# Mutating a nanobody against an Acidobacteriota recombinase domain-containing protein

The target is a recombinase domain-containing protein from an Acidobacteriota bacterium.

Target sequence, possibly a single domain: MHLVLARHYIENLREEVKKGMREKAEQGIFPSRPPLGYRNNKAERTIEINPDIASIVKRIFELYASGQYSLSELRRVIRAETGKTLSKAHLHTTLINPFYTGNFVWGGKLYRGTHPRIYQPGFIRTRAKRPAEPQ

Starting nanobody, numbered sequentially along the chain: QVQLVESGGGLVQAGGSLRLSCAASGFTLSIGGMHWYRQAPGKEREWVAAITWSEDFTHYADSVKGRFTISRDNAKNTVYLQMNSLKPEDTAVYYCNVIRVTRPGSDEEYWGQGTQVTVSA

Structure prediction before any mutation:
Amino acid sequence: MHLVLARHYIENLREEVKKGMREKAEQGIFPSRPPLGYRNNKAERTIEINPDIASIVKRIFELYASGQYSLSELRRVIRAETGKTLSKAHLHTTLINPFYTGNFVWGGKLYRGTHPRIYQPGFIRTRAKRPAEPQ
Amino acid sequence: QVQLVESGGGLVQAGGSLRLSCAASGFTLSIGGMHWYRQAPGKEREWVAAITWSEDFTHYADSVKGRFTISRDNAKNTVYLQMNSLKPEDTAVYYCNVIRVTRPGSDEEYWGQGTQVTVSA
């Protein structure tokens, strides 16, 4: 039947895309849109630091590491300092994302990334607790 | 009452320079900073640069990086935007903006009236 063959064809295309993404991950390249502070370099097929946004990410980690701000307060301070509006959920995701320590998760597996680091993990650990899940 | 007053706009030839000022009154410097925005005719307002009140954290839009420098004089409650190597596409009304964070309170947002910058070819 035409419908069965068309469905099988579409499923094969989806599996080829998944295989390609897994192959990128095995090479240490995050296979999707990179997190805040990074951008794709299409010409080199790599992930690079976006310096303007990376400075904001560094500021987020520094302010949170001070221990003086809840996520709600941090959101307000970041908007006031930079003009950038981030949700509490986005801040939480950023603060716990292994990408900023040079790693990433894809398909349930942890990979060592080839991307440059915005901030050294040691500075973060000496000043901050791991953030709690948003309530 | 909080007031923000921009000044220093004008007409300048391409390649020239202008220095904008934003004088703030009616509040004490706090957490946060001052922002410059601009709006060209028929376009949405775009962010240009920011500086914090207590630390020298500065941040620039890509389109102005290397040409514009933001600075502050906390004694005068004034922020400056030094604009060098001006281009016709820098033509816009320039606004200063402050977001004041209060604890435990809410954010307060203030805008100046704007100052016109016109860059001729």
């Amino acid at each position: 039947m035409h419908l069965v063959l068309a469905r099988h064809y579409i499923e094969n295309l989806r599996e080829e895309v998944k295989k390609g993404m897994r192959e990128k991950a095995e090479q240490g390249i995050f296979p999707s849109r990179p997190p805040l502070g990074y951008r794709n370099n299409k010409a080199e097929r790599t992930i690079e630091i976006n310096p303007d946004i990376a400075s904001i990410v560094k500021r987020i980690f520094e302010l949170y590491a001070s221990g003086q701000y809840s996520l709600s307060e941090l959101r307000r301070v970041i908007r006031a300092e930079t003009g950038k509006t981030l949700s509490k959920a986005h801040l939480h995701t950023t603060l716990i994302n292994p990408f900023y320590t040079g790693n990433f998760v894809w398909g349930g597996k942890l990979y060592r990334g080839t991307h440059p680091r915005i901030y050294q993990p040691g500075f973060i650990r000496t000043r901050a607790k791991r953030p709690a899940e948003p309530q | 009452q909080v007031q923000l007053v921009e000044s220093g706009g004008g007409l300048v030839q391409a390649g020239g320079s202008l220095r904008l000022s934003c004088a703030a009154s009616g509040f004490t410097l706090s957490i946060g900073g001052m922002h410059w925005y601009r709006q060209a005719p028929g376009k949405e307002r775009e962010w240009v640069a920011a500086i914090t009140w207590s630390e020298d954290f500065t941040h620039y839009a890509d389109s102005v990086k290397g040409r514009f420098t933001i600075s502050r004089d906390n004694a005068k409650n004034t922020v400056y935007l030094q604009m060098n190597s001006l281009k016709p596409e820098d033509t816009a009304v320039y606004y200063c903006n402050v977001i004041r964070v209060t604890r435990p309170g809410s954010d307060e947002e203030y805008w100046g009236q704007g100052t016109q910058v016109t860059v001729s070819a």

All structures and binding effects described here, however believable, are computed rather than measured.

## 1. T52S + S54T + F57L

The CDR2 mutations T52S + S54T + F57L are predicted to strengthen binding over the starting nanobody. Binder S52 rests against target E81, as threonine did, and position 54 still has no stable partner. Binder F57 lay against target S55 and T82, whereas the smaller leucine meets target R59. Trimmer side chains may seat the loop better, though no single mutation can take the credit. This variant becomes the template, the design on which new mutations are made.

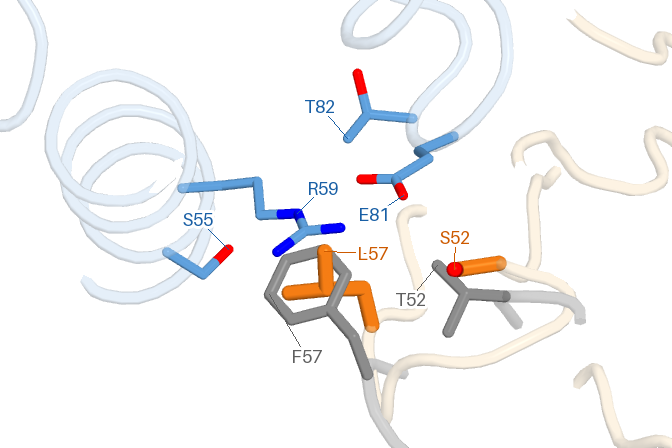
F57L and T52S near target S55, R59, E81 and T82, with old side chains gray, new ones orange and target residues blue. Each close-up shows one of several predicted models, with close polar atoms joined by dashes; some don't hold up in repeat predictions, and the text doesn't count them.

## 2. G32A + S106E

With G32A + S106E, computed binding goes down, and the template is kept. In CDR1, alanine presses on target A80 and E81, which glycine only grazed, while E106 in CDR3 just reaches target R76. Binder H35 gains contacts, but binder I31 leaves target V77, and the salt bridge from binder E55 to target R59 breaks. Binder R103 also loses its hydrogen bond to target Q68. Added local packing may come at the expense of the fit elsewhere.

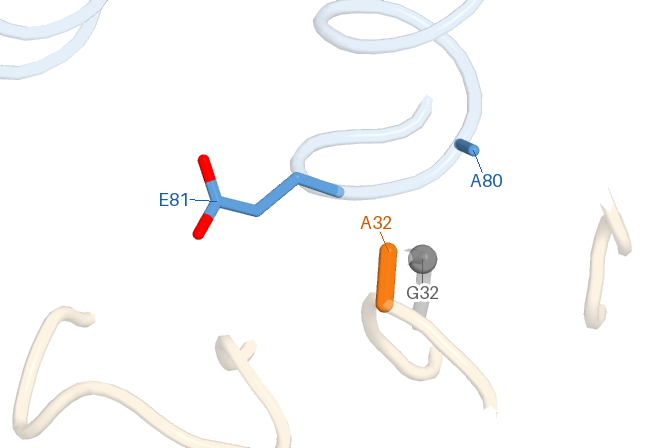
G32A beside target A80 and E81.

## 3. A50Q + S106Q

A50Q + S106Q comes out far behind in the prediction and is dropped. The variant cannot be placed reliably on the target, so only the old contacts offer clues. Binder A50 sits against target T82, while S106 has no lasting contact. A long, polar glutamine plausibly overfills a space suited to a methyl group.

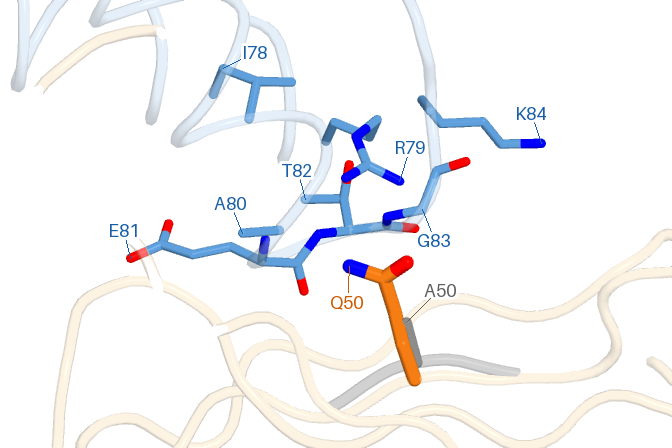
A50Q overlaid on the template's pose, with target I78 through K84.

## 4. E55L + L57R

E55L + L57R is computed to be strongly unfavorable, and no dependable complex emerges. In the template, both binder residues lean on target R59, and E55 also pairs with its charge. Removing that negative charge while placing a positive one beside the target arginine could turn attraction into repulsion.

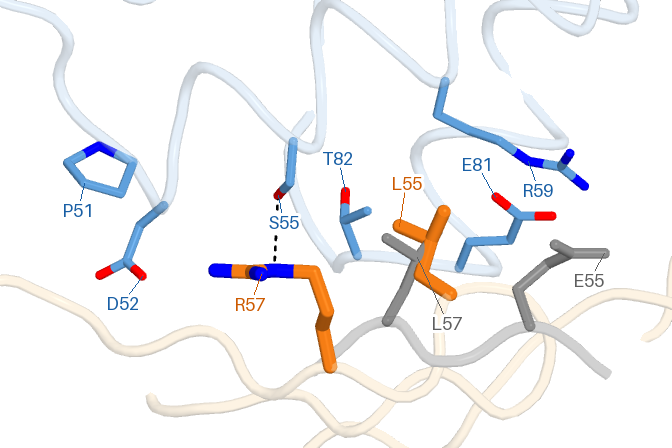
E55L and L57R with target D52, S55, R59, E81 and T82.

## 5. I51L + D107P

Computed binding falls sharply with I51L + D107P, leaving the binding geometry uncertain. Binder I51 only brushes target E81, but D107 in CDR3 lies against target R76 and forms salt bridges with it and target R79. Proline offers these arginines no charge and also restricts the backbone, making it the likelier cause.

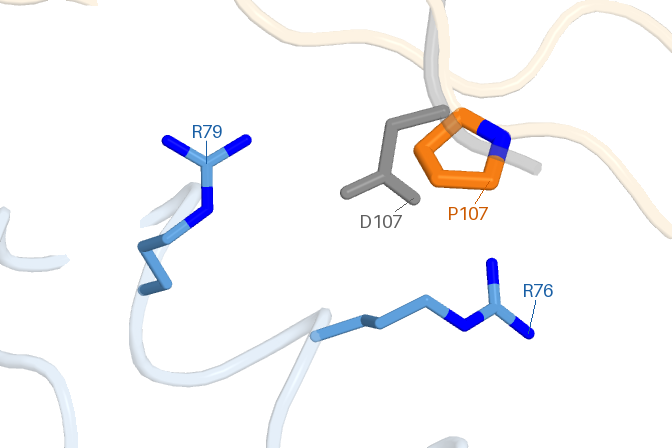
D107P superimposed on the template's pose, near target R76 and R79.

## 6. I31R + G105W

I31R + G105W is predicted to weaken binding greatly, and its contacts cannot be trusted. In the template, binder I31 makes a hydrophobic contact with target V77, and the backbone of binder G105 hydrogen-bonds to target R76. Charged arginine is a poor partner for valine, and tryptophan may not allow the loop shape that glycine does. Either could explain the loss.

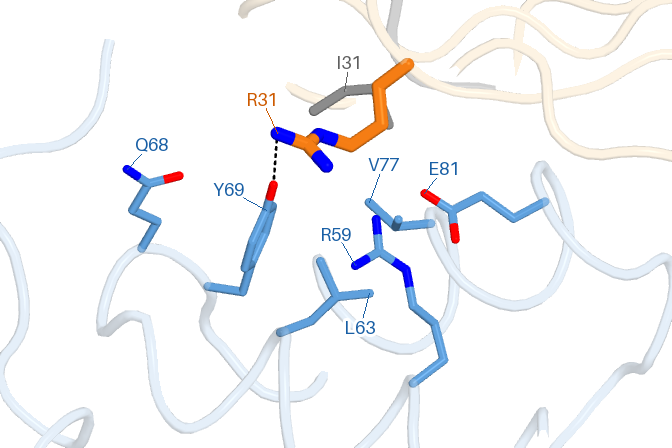
I31R among target R59, L63, Q68, Y69, V77 and E81.

## 7. G32Q + I51L + D107Y

The prediction puts G32Q + I51L + D107Y far behind the template, with no credible placement on the target. Binder G32 and I51 both skim target E81, so there may be little room for a larger or differently branched side chain. Tyrosine at 107 cannot reproduce aspartate's salt bridges to target R76 and R79.

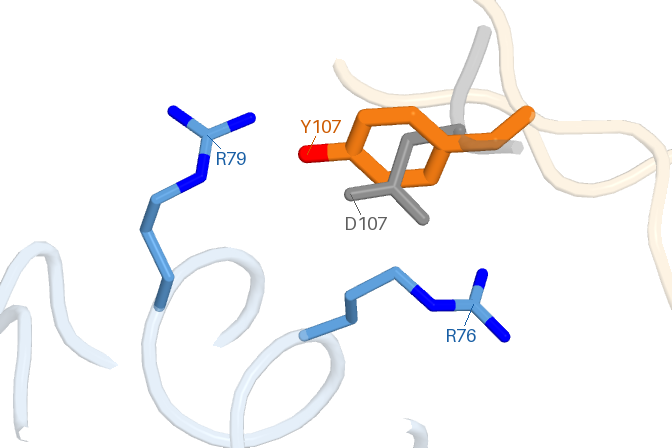
D107Y laid onto the template's pose, with target R76 and R79.

## 8. G32I + D107Y

G32I + D107Y is also computed to be highly unfavorable, again without a reliable structure. Binder I51 is intact here, so a large loss does not require I51L. Crowding near target A80 and E81 and lost charge pairing with target R76 and R79 both remain possible causes.

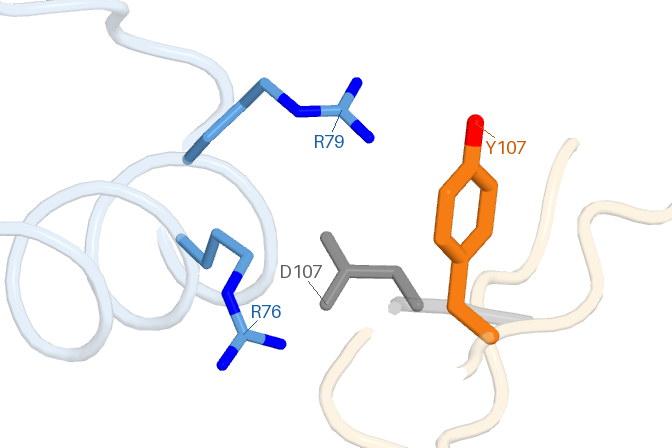
D107Y beside target R76 and R79, drawn in the template's pose.

## 9. T102R + P104G

Computed binding goes up with T102R + P104G, and this variant becomes the template. Binder P104 had no stable contact, whereas glycine makes a backbone hydrogen bond to target E73. Glycine has the backbone NH and flexibility that proline lacks, which may help CDR3 settle against this helix.

The new R102 only grazes target R76, giving up the backbone hydrogen bond that T102 made. Binder R103 trades its salt bridge with target E73 for packing against target Q68. The contacts suggest a repositioned loop, although the two mutations are not tested separately.

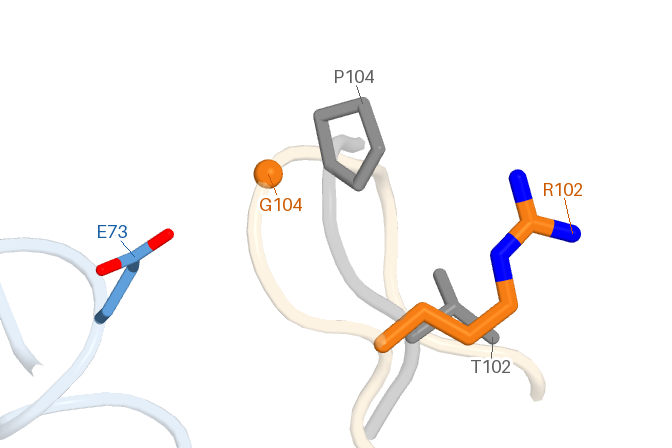
T102R and P104G with target E73.

## 10. L29S + E55V + S106A

L29S + E55V + S106A is predicted to weaken binding and is not kept. Valine preserves packing against target R59 but loses the salt bridge, along with a like-charge approach to target E62. Binder S52 gains a hydrogen bond to target E81, while binder I31 slips off target V77 and binder H59 off target T82. Positions 29 and 106 have no steady partner before or after, so any effect from them is probably indirect, perhaps through loop shape.

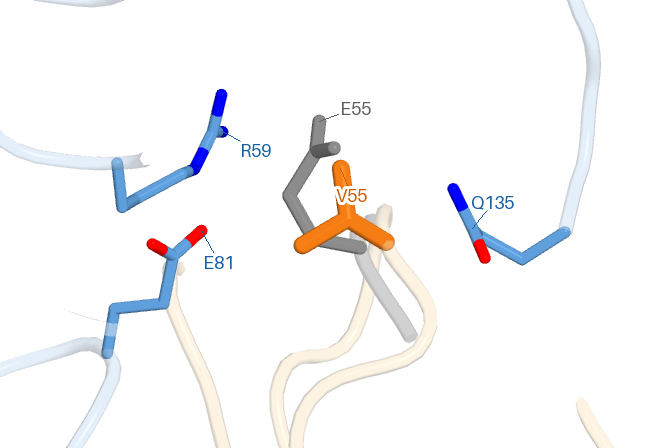
E55V with target R59, E81 and Q135.

## 11. H35F + T54A + E55D

H35F + T54A + E55D sends computed binding steeply down, and the complex is poorly defined. Binder H35 hydrogen-bonds to the backbone of target A80, which a phenylalanine side chain cannot do. Aspartate at 55 keeps the charge but has less reach toward target R59, and binder T54 had only glancing contacts. The missing histidine is a reasonable, unproven explanation.

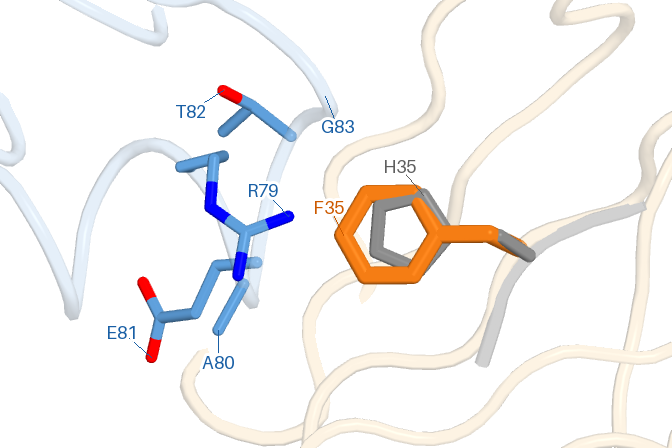
H35F overlaid on the template's pose, along target R79 through G83.

## 12. G32K + T54S + D107G

G32K + T54S + D107G comes out far behind in the prediction, with no trustworthy arrangement of the chains. T54S merely restores the starting residue. The other mutations repeat a suspect combination: lysine adds bulk beside target A80 and E81, while glycine removes the side chain that packed and paired with target R76.

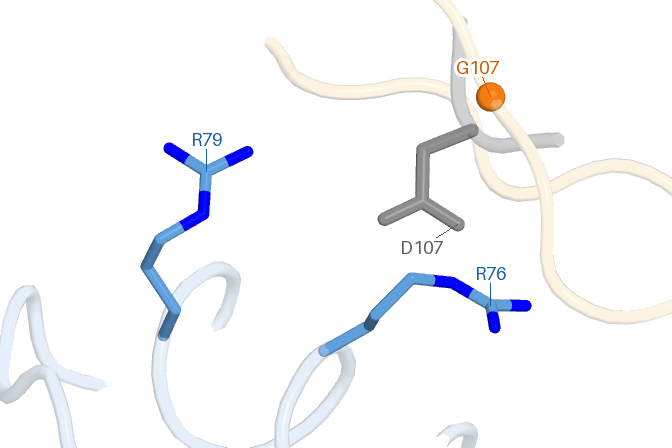
D107G placed on the template's pose, near target R76 and R79.

## 13. W53L + E55V

W53L + E55V is computed to be favorable and becomes the template. Neither residue at binder position 53 holds a steady contact, so the contacts do not explain its role. Binder V55 stays against target R59, shedding both the salt bridge and the possible repulsion from target E62. Binder S52 gains a hydrogen bond to target E81, binder I31 reaches target Y69, and binder L57 meets target T82.

Variant 10 carries E55V on the same template, with the same new hydrogen bond, yet falls behind. The accompanying mutations therefore matter, and the salt bridge appears dispensable in a suitable setting.

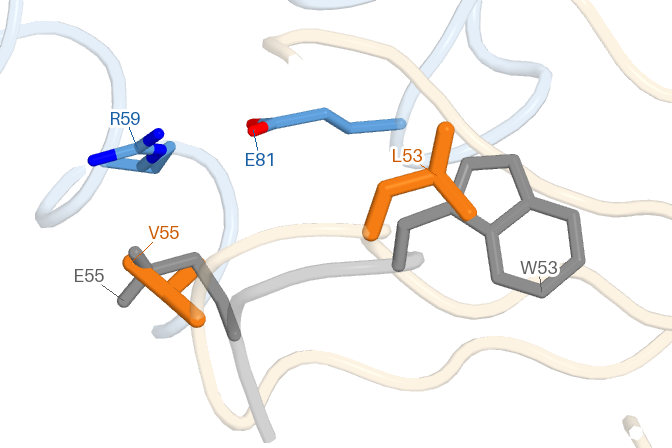
E55V and W53L near target R59 and E81.

## 14. S52T + L57F

S52T + L57F, which restores two starting residues, is predicted to weaken binding greatly. Threonine still touches target E81 but lacks serine's hydrogen bond. Phenylalanine keeps leucine's contacts and adds target I56, yet binder H59 loses its hydrogen bonds to target D52 and S55. The bulkier pair may displace these polar contacts, in agreement with variant 1.

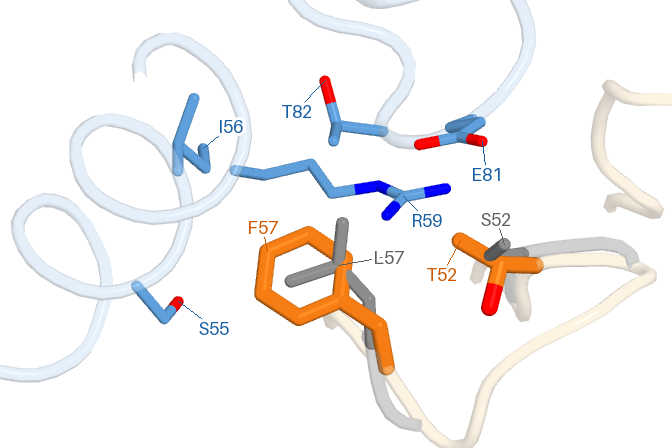
L57F and S52T with target S55, I56, R59, E81 and T82.

## 15. I31A + S52K

With I31A + S52K, computed binding drops far below the template's, and no reliable complex is found. Alanine is probably too short to cover target Y69 and V77 as isoleucine does. Lysine might seem a good partner for target E81, but it may be too long for the space where serine forms its hydrogen bond.

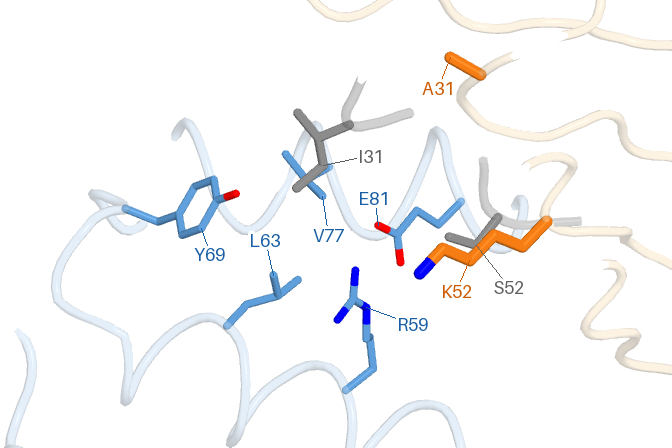
S52K and I31A with target R59, L63, Y69, V77 and E81.

## What the target wants from a binder

The best design is variant 13, which carries T52S + W53L + S54T + E55V + F57L + T102R + P104G. Its predicted binding is far better than the starting nanobody's, and its interface is modelled with moderate confidence.

Final sequence: QVQLVESGGGLVQAGGSLRLSCAASGFTLSIGGMHWYRQAPGKEREWVAAISLTVDLTHYADSVKGRFTISRDNAKNTVYLQMNSLKPEDTAVYYCNVIRVRRGGSDEEYWGQGTQVTVSA

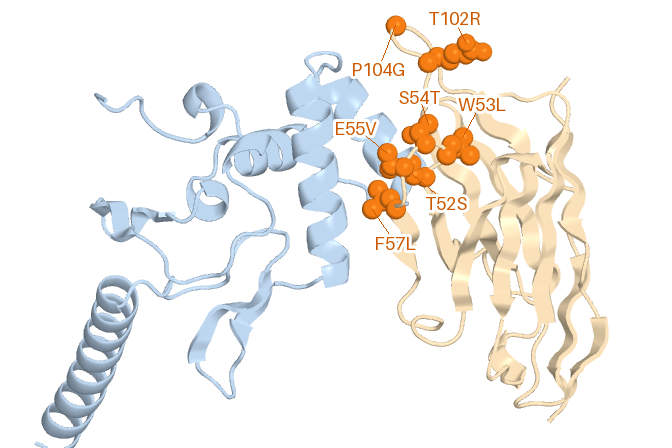
The whole final complex, with the target pale blue, the binder pale orange and side chains that differ from the start as orange spheres.

Because the mutations come in groups, preferences at single positions are inferences. In and around CDR1, the predictions favor hydrophobic I31 against target Y69 and V77, glycine at 32, and hydrogen bonds from G33 and H35 to the backbone of target A80.

In CDR2, they favor compact side chains: A50 on target T82, S52 bonded to target E81, and V55 and L57 along target R59. Nearby, binder H59 hydrogen-bonds to target D52 and S55, and framework K65 pairs with the charge of target D52.

In CDR3, they favor hydrophobic I99 and V101 against target A80 and V77, R103 along target Q68 and Y69, and acidic D107 facing target R76. Glycines at 104 and 105 offer their backbones to target E73 and R76.

The predictions disfavor designs that enlarge binder positions 32, 50, 52 or 105, put arginine or phenylalanine at 57, or give up I31, H35 or D107.